User: The target is a putative lipoprotein from Leptonema, possibly just one domain of it, and the binder is an antibody Fv.

Target sequence: MARILVLAILTLLFTACHDPVEQKCLKICDKVVQCAASDQGAELQTRVRISCMDGCTIHQADILECYNENMECETLGKCMFNAIMSQY

Starting antibody: VH: QVQLVESGGGLIQPGGSLRLSCAVSGFTVEYYDMTWVRQAPGKGLEWVSVIGLTGDTYYADSVVGRFTISRDNSKNTLYLQMNSLRAEDTAVYYCASTAFVFILGGLLAYWGQGTLVTVSS VL: DIQMTQSPSTLSASVGDRVTITCRASQSIGSKLAWYQQKPGKAPKLLIYDASSLVSGVPSRFSGSGSGTEFTLTISSLQPDDFATYYCQQYYSGPSLTFGQGTKVDIK

Predicted starting complex, target first:
């Protein structure tokens, strides 16, 4: 269990360090979790992060056209939704 | 590209059973709330069921006890098992989803084309 | 459940007309209201969310307004492509989602 988790974490860190799209989405999705699930348990926070990463990595270029790290949570939600829908 | 494709509809007699499938590509079913919405011929939209990202399931009063929503994450597919079918269950059944659970909870951004279920003697 | 009531059920209008559709919630839903357009034989299409926010690619002649219990969809200058049925939907309180009964817009 712990050995498998450590190997998986190290593999993800190597991939993340060499992928600028993933790095930007990790920061965006940290804020999404903070907006959506900061008062929730770790399982729900993890699932929200994974859901955010799934959408963000596909639509990152459009999200970055409106994204600002100081955005209010509601404005962030609209930014990400509009970016995702612009390709639909 | 996101795509939702329903299948499994058809003609069935009252009391019969059908299982609808919704094959999903472009996102991972496990990480989103997945919803069934139906529309009887010439009528409006009626929410039927949702399965949340934590696996919790919820149903409209009109179908509770008869319908079961489920998913197979390995096949990226949503299901609706419909038992004890009645004439009033005749409808086009749509699967639908939102892009993000937190911000878009309850918004149905992605829709399939629908599959027709006809319950008739 | 939160009941959603649309009016009118059907309306007829000419190209160029301003069209207004009203949606009422049985209790306050804040701004958590969506509008969908559905053309015959097609799945619904999300037009507006959060009462007034247009989905990307939706023509600017569509607008939404309202909060609390009263909401309005406006088409400022009706076009032939706008022949459709329109549904409001609350997403304030889950897990159940409730739709209005629909408003059919017939174009003369």
């Amino acid at each position: 269990m712990a050995r498998i988790l450590v190997l998986a974490i190290l593999t993800l860190l190597f991939t993340a360090c060499h992928d600028p799209v993933e790095q930007k989405c990790l920061k965006i999705c940290d804020k999404v979790v903070q907006c959506a699930a900061s008062d929730q348990g770790a399982e729900l926070q993890t699932r929200v992060r994974i859901s955010c990463m799934d959408g963000c990595t596909i639509h990152q270029a459009d999200i970055l056209e409106c994204y600002n790290e100081n955005m209010e949570c509601e404005t962030l939600g609209k930014c990400m939704f509009n970016a995702i829908m612009s390709q639909y | 590209q996101v795509q939702l494709v329903e299948s499994g509809g058809g003609l069935i007699q009252p009391g019969g059973s059908l299982r609808l499938s919704c094959a999903v590509s472009g996102f991972t079913v496990e990480y989103y709330d997945m919803t069934w919405v139906r529309q009887a011929p010439g009528k409006g939209l009626e929410w039927v069921s949702v399965i949340g990202l934590t696996g919790d399931t919820y149903y409209a009063d009109s179908v509770v006890g008869r319908f079961t929503i489920s998913r197979d994450n390995s096949k990226n597919t949503l299901y609706l098992q419909m038992n004890s079918l009645r004439a009033e269950d005749t409808a086009v059944y749509y699967c639908a989803s939102t892009a993000f659970v937190f911000i878009l909870g309850g918004l149905l951004a992605y829709w399939g084309q629908g599959t027709l279920v006809t319950v008739s003697s | 459940d939160i009941q959603m009531t649309q009016s009118p059920s059907t309306l007829s209008a000419s190209v160029g007309d301003r069209v207004t559709i009203t949606c009422r919630a049985s209790q306050s839903i804040g701004s958590k209201l969506a509008w969908y357009q559905q053309k015959p034989g097609k799945a619904p299409k999300l037009l507006i969310y959060d009462a007034s926010s247009l989905v990307s690619g939706v023509p600017s002649r569509f607008s939404g307004s309202g909060s609390g219990t009263e909401f309005t969809l406006t088409i400022s200058s009706l076009q032939p492509d706008d022949f459709a049925t329109y549904y409001c939907q609350q997403y304030y309180s889950g897990p159940s989602l409730t739709f209005g009964q629909g408003t059919k817009v017939d174009i003369k």

What is the site like?

Model: It is mostly helical, mixing nonpolar and charged side chains. All structures and binding effects here come from computation, not measurement. The starting antibody has no reliable placement on the target, so its contacts are unknown. Numbering is sequential along each chain, and the parent sequence means the best design so far.

User: The first design carries heavy A109Q in CDR-H3 and light Y49T in the framework. Is it worth pursuing for binding?

Model: No, it is predicted to bind worse. Its placement is also uncertain, so no contacts explain the loss.

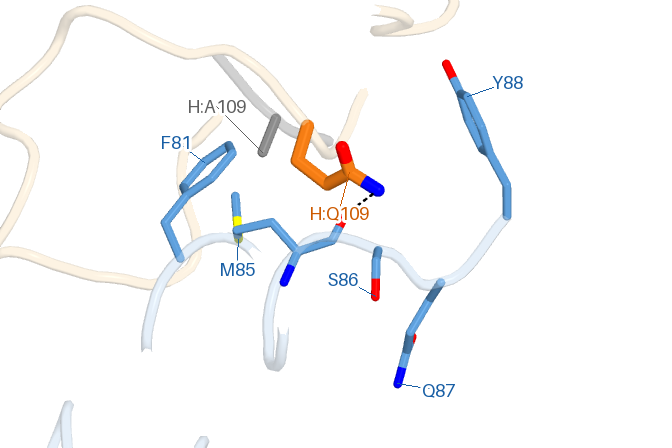
Heavy A109Q is shown with target F81, M85 and Y88, with the old side chain gray, the new one orange and target residues blue. Each close-up shows one of several predicted models, with close polar atoms joined by dashes; the text goes by what most predictions agree on, which may be fewer bonds.

User: Do heavy V101I in CDR-H3 and light L54E in CDR-L2 make a better binder than the parent sequence?

Model: No, they are predicted to be on par. Heavy I101 rests against target M80 and F81, and light E54 grazes target N82, without evident benefit.

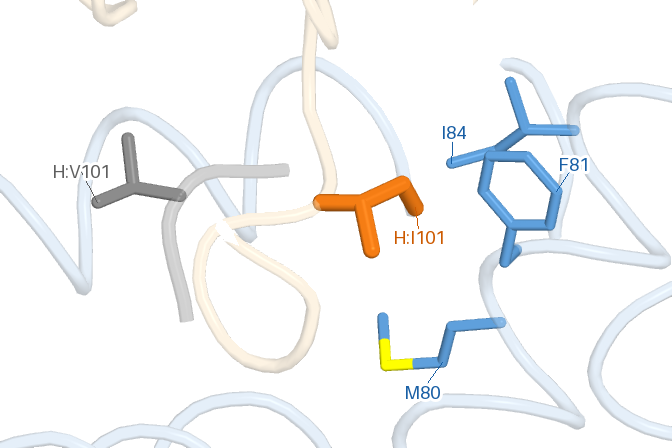
Heavy V101I is shown with target M80, F81 and I84, with the old binder laid onto the new pose.

User: Do heavy L53I in CDR-H2 and heavy F100I in CDR-H3 undermine the parent sequence?

Model: No, the design keeps pace in the predictions. Heavy I53 meets target L44, R47 and V48. Heavy I100 lies against target G55 and I84 and makes a backbone hydrogen bond to target S51. These contacts bring no clear advantage.

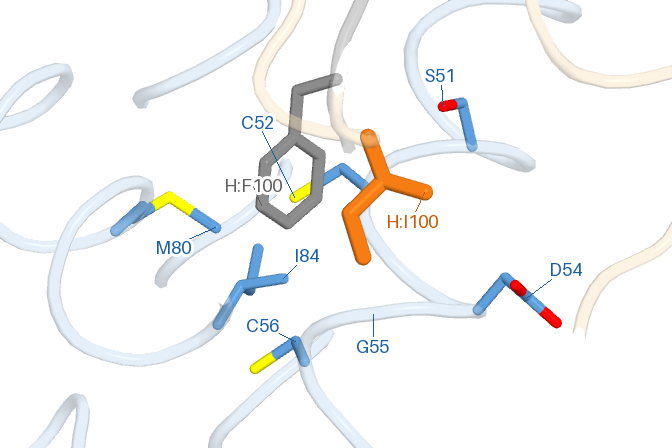
Heavy F100I is shown with target S51, G55 and I84.

User: Does heavy F27N, in CDR-H1, raise, lower or preserve binding?

Model: It preserves predicted binding. Trading the aromatic ring for a small amide leaves the placement unresolved.

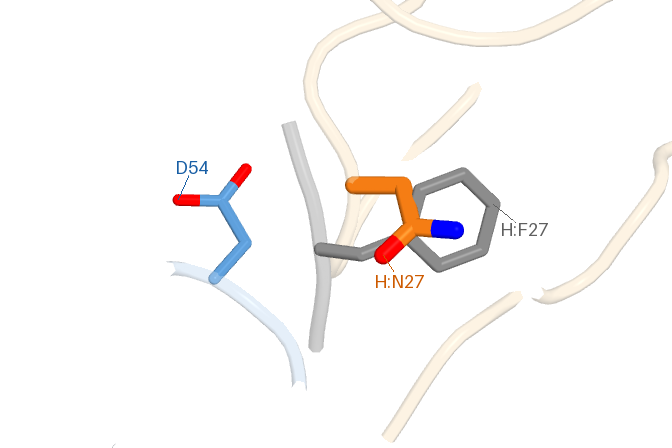
Heavy F27N is shown with target D54.

User: What is the net effect of heavy I103F, in CDR-H3?

Model: No net effect on binding is predicted. The larger side chain alone does not settle the antibody on the target.

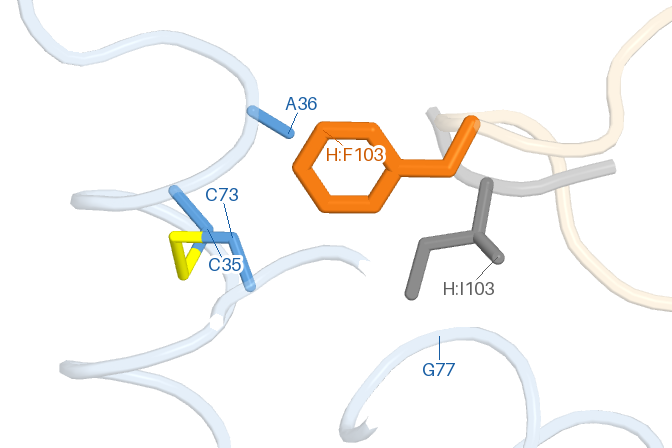
Heavy I103F is shown with target C35, A36, C73 and G77.

User: Judge heavy F100L with heavy V101A: does binding drop?

Model: No, computed binding holds steady. Both side chains shrink, and the pose remains uncertain.

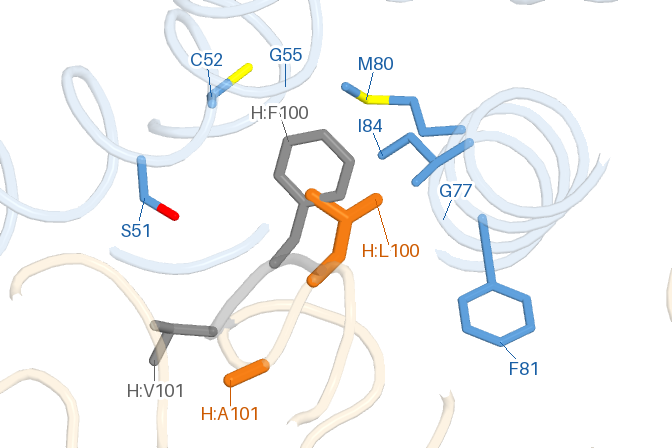
Heavy F100L and V101A are shown with target S51, M80 and F81.

User: Is a design with heavy F100I, heavy A109Y and the CDR-L2 mutation light S53N worth pursuing?

Model: No, it is expected to bind worse, and there is no dependable pose to say why. Both designs replacing heavy A109 lose ground, which may suggest a preference for a small residue, but neither isolates it.

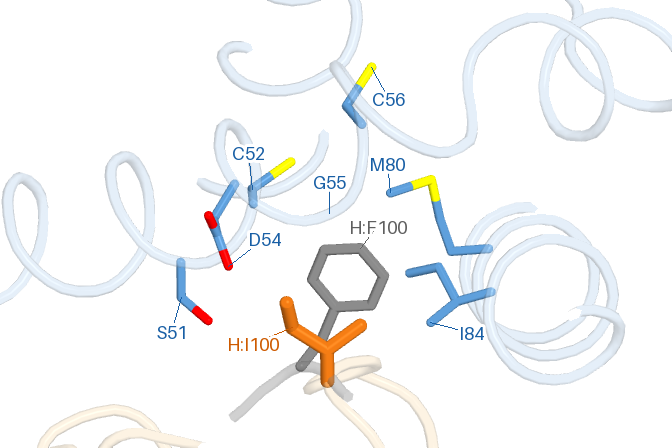
Heavy F100I is shown with target G55, M80 and I84.

User: Do heavy L53A, heavy I103V and light S53I give a better binder?

Model: No, a poorer one is predicted. The heavy mutations trim nonpolar surface, but without a credible pose the cause stays open.

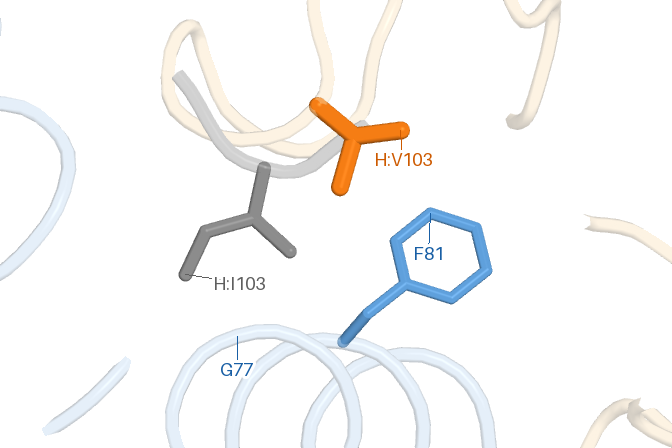
Heavy I103V is shown with target G77 and F81.

User: Does heavy I103Y undermine binding?

Model: No, modelled binding keeps pace. The tyrosine leans on target E74 without a clear gain, so the starting antibody is still the parent sequence.

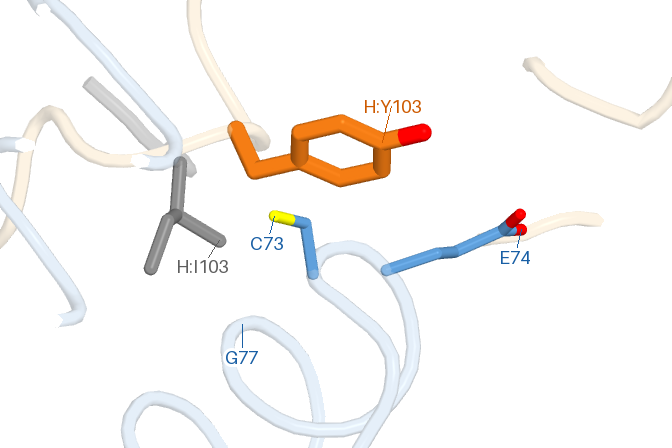
Heavy I103Y is shown with target C73, E74 and G77.

User: Indicate whether heavy T54D in CDR-H2, with light S52D in CDR-L2, raises, lowers or preserves binding.

Model: The pair raises predicted binding, and this design becomes the parent sequence. It has a defined pose, yet heavy D54 only brushes target L44 and light D52 has no consistent partner. Their contacts do not explain the gain.

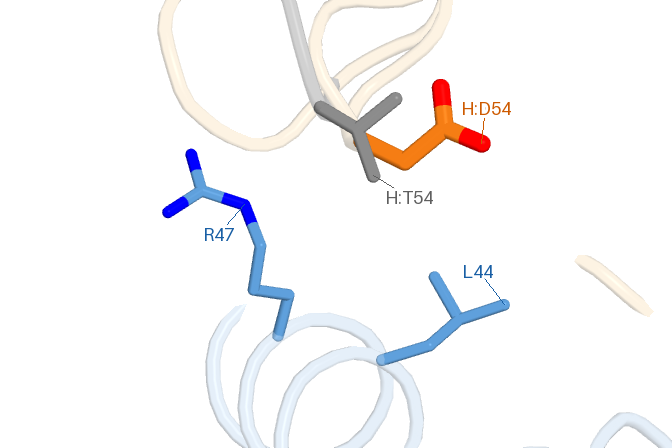
Heavy T54D is shown with target L44 and R47.

User: Next come heavy D54M, F100L and F102G. In the parent sequence, heavy D54 brushes target L44, heavy F100 contacts target C52, G55, M80 and I84, and heavy F102 meets target V48. What is the net effect?

Model: A net gain in predicted binding, so all three carry forward. Heavy M54 lies along target E43 and L44, heavy L100 sits against target G77, M80 and F81, and heavy G102 just reaches target A36. Heavy V2 picks up target Y88, while heavy Y31 leaves target R47 and light K32 loses its salt bridge to target E74. Methionine plausibly suits the target leucine better than aspartate does, and glycine may let CDR-H3 reseat, but their contributions cannot be separated.

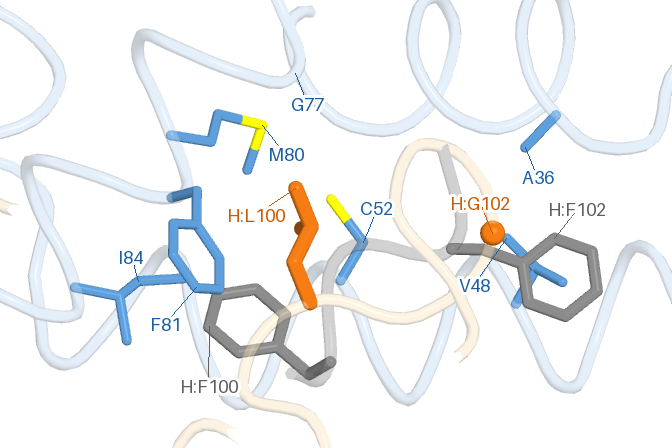
Heavy F100L and F102G are shown with target A36, V48, M80 and F81.

User: Light S53 hydrogen-bonds to target K78. Judge light S53R: does binding drop?

Model: Yes, predicted binding drops sharply, and the antibody no longer has a reliable placement. A long, positive arginine probably both disrupts the hydrogen bond and repels the target lysine. Serine stays.

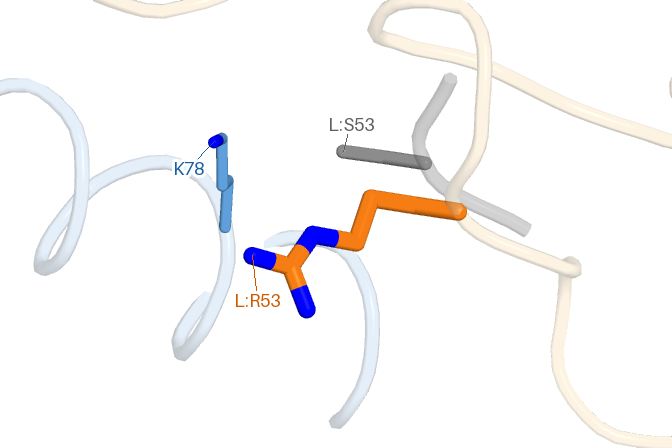
Light S53R is shown with target K78.

User: Consider heavy L53I, heavy L100M and light Y49S. Heavy L53 touches target L44, R47 and V48, and heavy L100 touches target G77, M80 and F81. Light Y49 lies against target K78 and F81 and hydrogen-bonds to N82. Is this worth pursuing?

Model: No, it is predicted to bind far worse. Heavy I53 gains a backbone hydrogen bond to target R47 but loses V48. Heavy M100 contacts target M80 and I84, leaving G77 and F81. Light S49 merely skims target F81, without the hydrogen bond. Poorer coverage of target F81 is a likely cause, though no single mutation can be blamed.

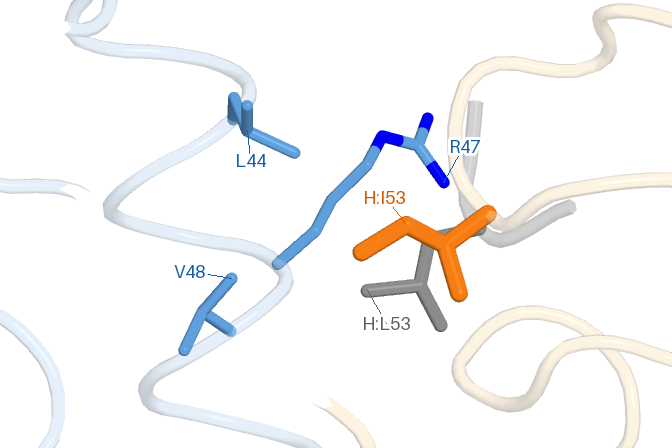
Heavy L53I is shown with target L44, R47 and V48.

User: Light D50 presses against target K78 and forms a salt bridge with it, while lying near target E74. Does light D50S make a better binder?

Model: Yes, it is the better binder by prediction and becomes the parent sequence. Serine touches both target residues only lightly, and light Y49 gains a hydrogen bond to the backbone of target K78. Relieving repulsion from target E74, together with that new bond, probably outweighs the lost salt bridge.

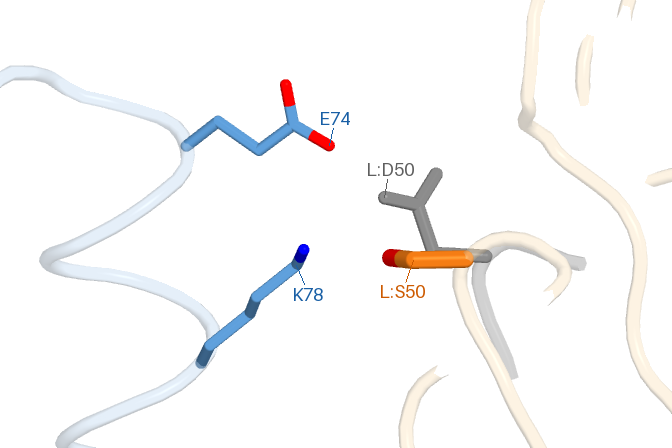
Light D50S is shown with target E74 and K78.

User: Heavy I103 contacts target V32, C35, L76 and G77, and heavy L104 contacts target G77 and F81. Do heavy I103F and L104F undermine what the parent sequence does well?

Model: No, they are predicted to build on it, and both are kept. Heavy F103 retains the same partners and heavy F104 adds target K78, although light Y49 loses its bond to that residue's backbone. The rings may fill this largely nonpolar surface more fully. Heavy I103F alone is neutral in the starting antibody, but that different background cannot assign the credit here.

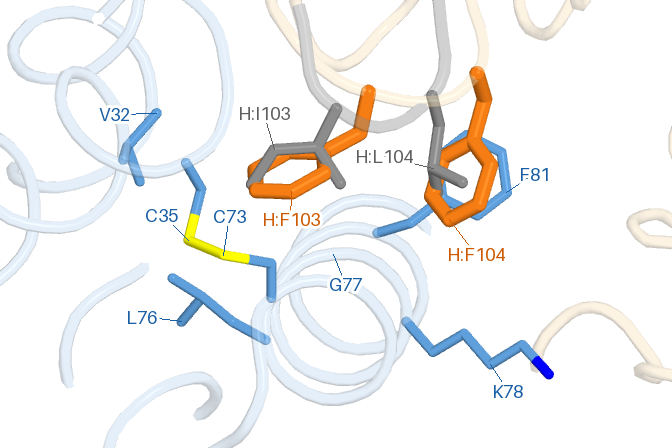
Heavy I103F and L104F are shown with target V32, L76, K78 and F81.

User: Heavy V101 touches target S51, while light G94 in CDR-L3 has no stable contact. Do heavy V101P and light G94A raise, lower or preserve binding?

Model: They preserve computed binding, so the parent sequence stays. Proline still meets target S51, and alanine finds no lasting partner. Heavy Y31 gains target R47 but loses its contact with D54 and its backbone hydrogen bond to S51. Heavy Y32 gains target S51, and heavy L53 loses target V48. These shifts seem to cancel.

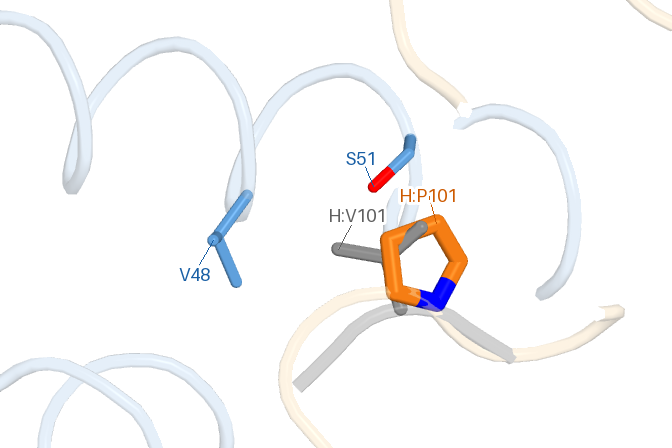
Heavy V101P is shown with target V48 and S51.

User: Heavy F103 sits among target V32, C35, L76 and G77, and light S50 grazes target K78. What is the net effect of heavy F103Y with light S50G?

Model: A large net loss in predicted binding. Heavy Y103 keeps target V32 and G77, trades C35 and L76 for A36 and C73, and hydrogen-bonds to the C73 backbone. Light G50 has no steady partner, and heavy L100 loses a contact with target I84. The hydroxyl may pull the ring out of its nonpolar seat, though glycine could also loosen CDR-L2.

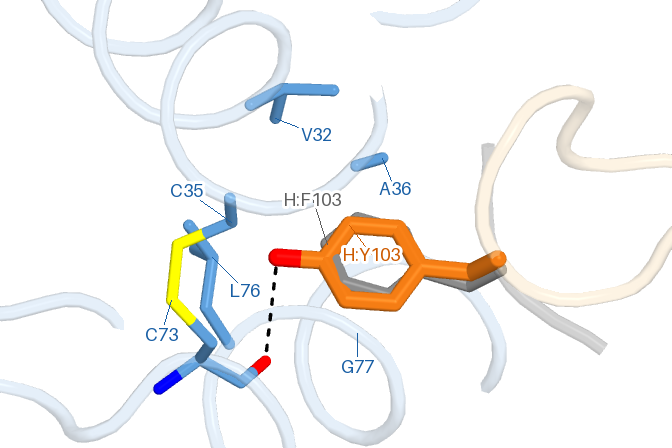
Heavy F103Y is shown with target V32, C35, C73 and L76.

User: Which design is best overall?

Model: The one with heavy T54M, F100L, F102G, I103F and L104F, plus light D50S and S52D. It is predicted to bind far better than the start, with a confidently modelled interface.

Final antibody: VH: QVQLVESGGGLIQPGGSLRLSCAVSGFTVEYYDMTWVRQAPGKGLEWVSVIGLMGDTYYADSVVGRFTISRDNSKNTLYLQMNSLRAEDTAVYYCASTALVGFFGGLLAYWGQGTLVTVSS VL: DIQMTQSPSTLSASVGDRVTITCRASQSIGSKLAWYQQKPGKAPKLLIYSADSLVSGVPSRFSGSGSGTEFTLTISSLQPDDFATYYCQQYYSGPSLTFGQGTKVDIK

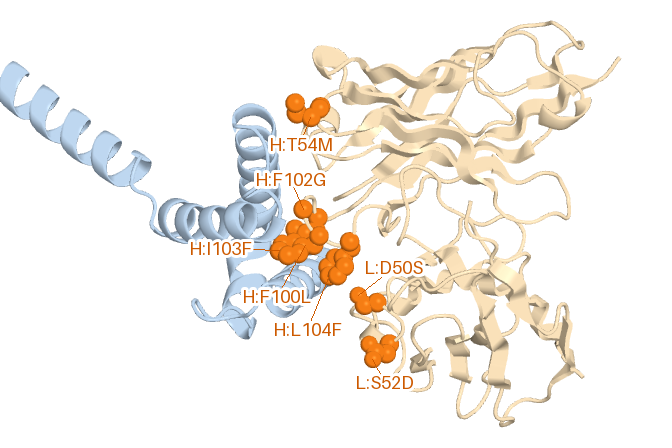
The whole final complex is shown with the target pale blue, the binder pale orange and side chains that differ from the start as orange spheres.

User: What does this target want from a binder?

Model: The predictions favor broad nonpolar coverage of the target helix around G77, M80 and F81. Heavy A99, L100, F104, L107 and A109 surround target F81, along with light L46 and Y49. Heavy F103 puts a plain aromatic ring against target V32, C35 and L76. Nonpolar heavy L53 and M54 cover target L44, and heavy Y110 covers target M85 and Y88.

The favored polar contacts use neutral hydroxyls: light S53 with target K78, light Y49 with target N82, and heavy Y32 with target D54.

The predictions argue against arginine at light 53, beside target K78, and aspartate at light 50, near target E74. Less certainly, because these mutations come in combinations, they also disfavor shrinking light Y49, enlarging heavy A109 or adding a hydroxyl to heavy F103.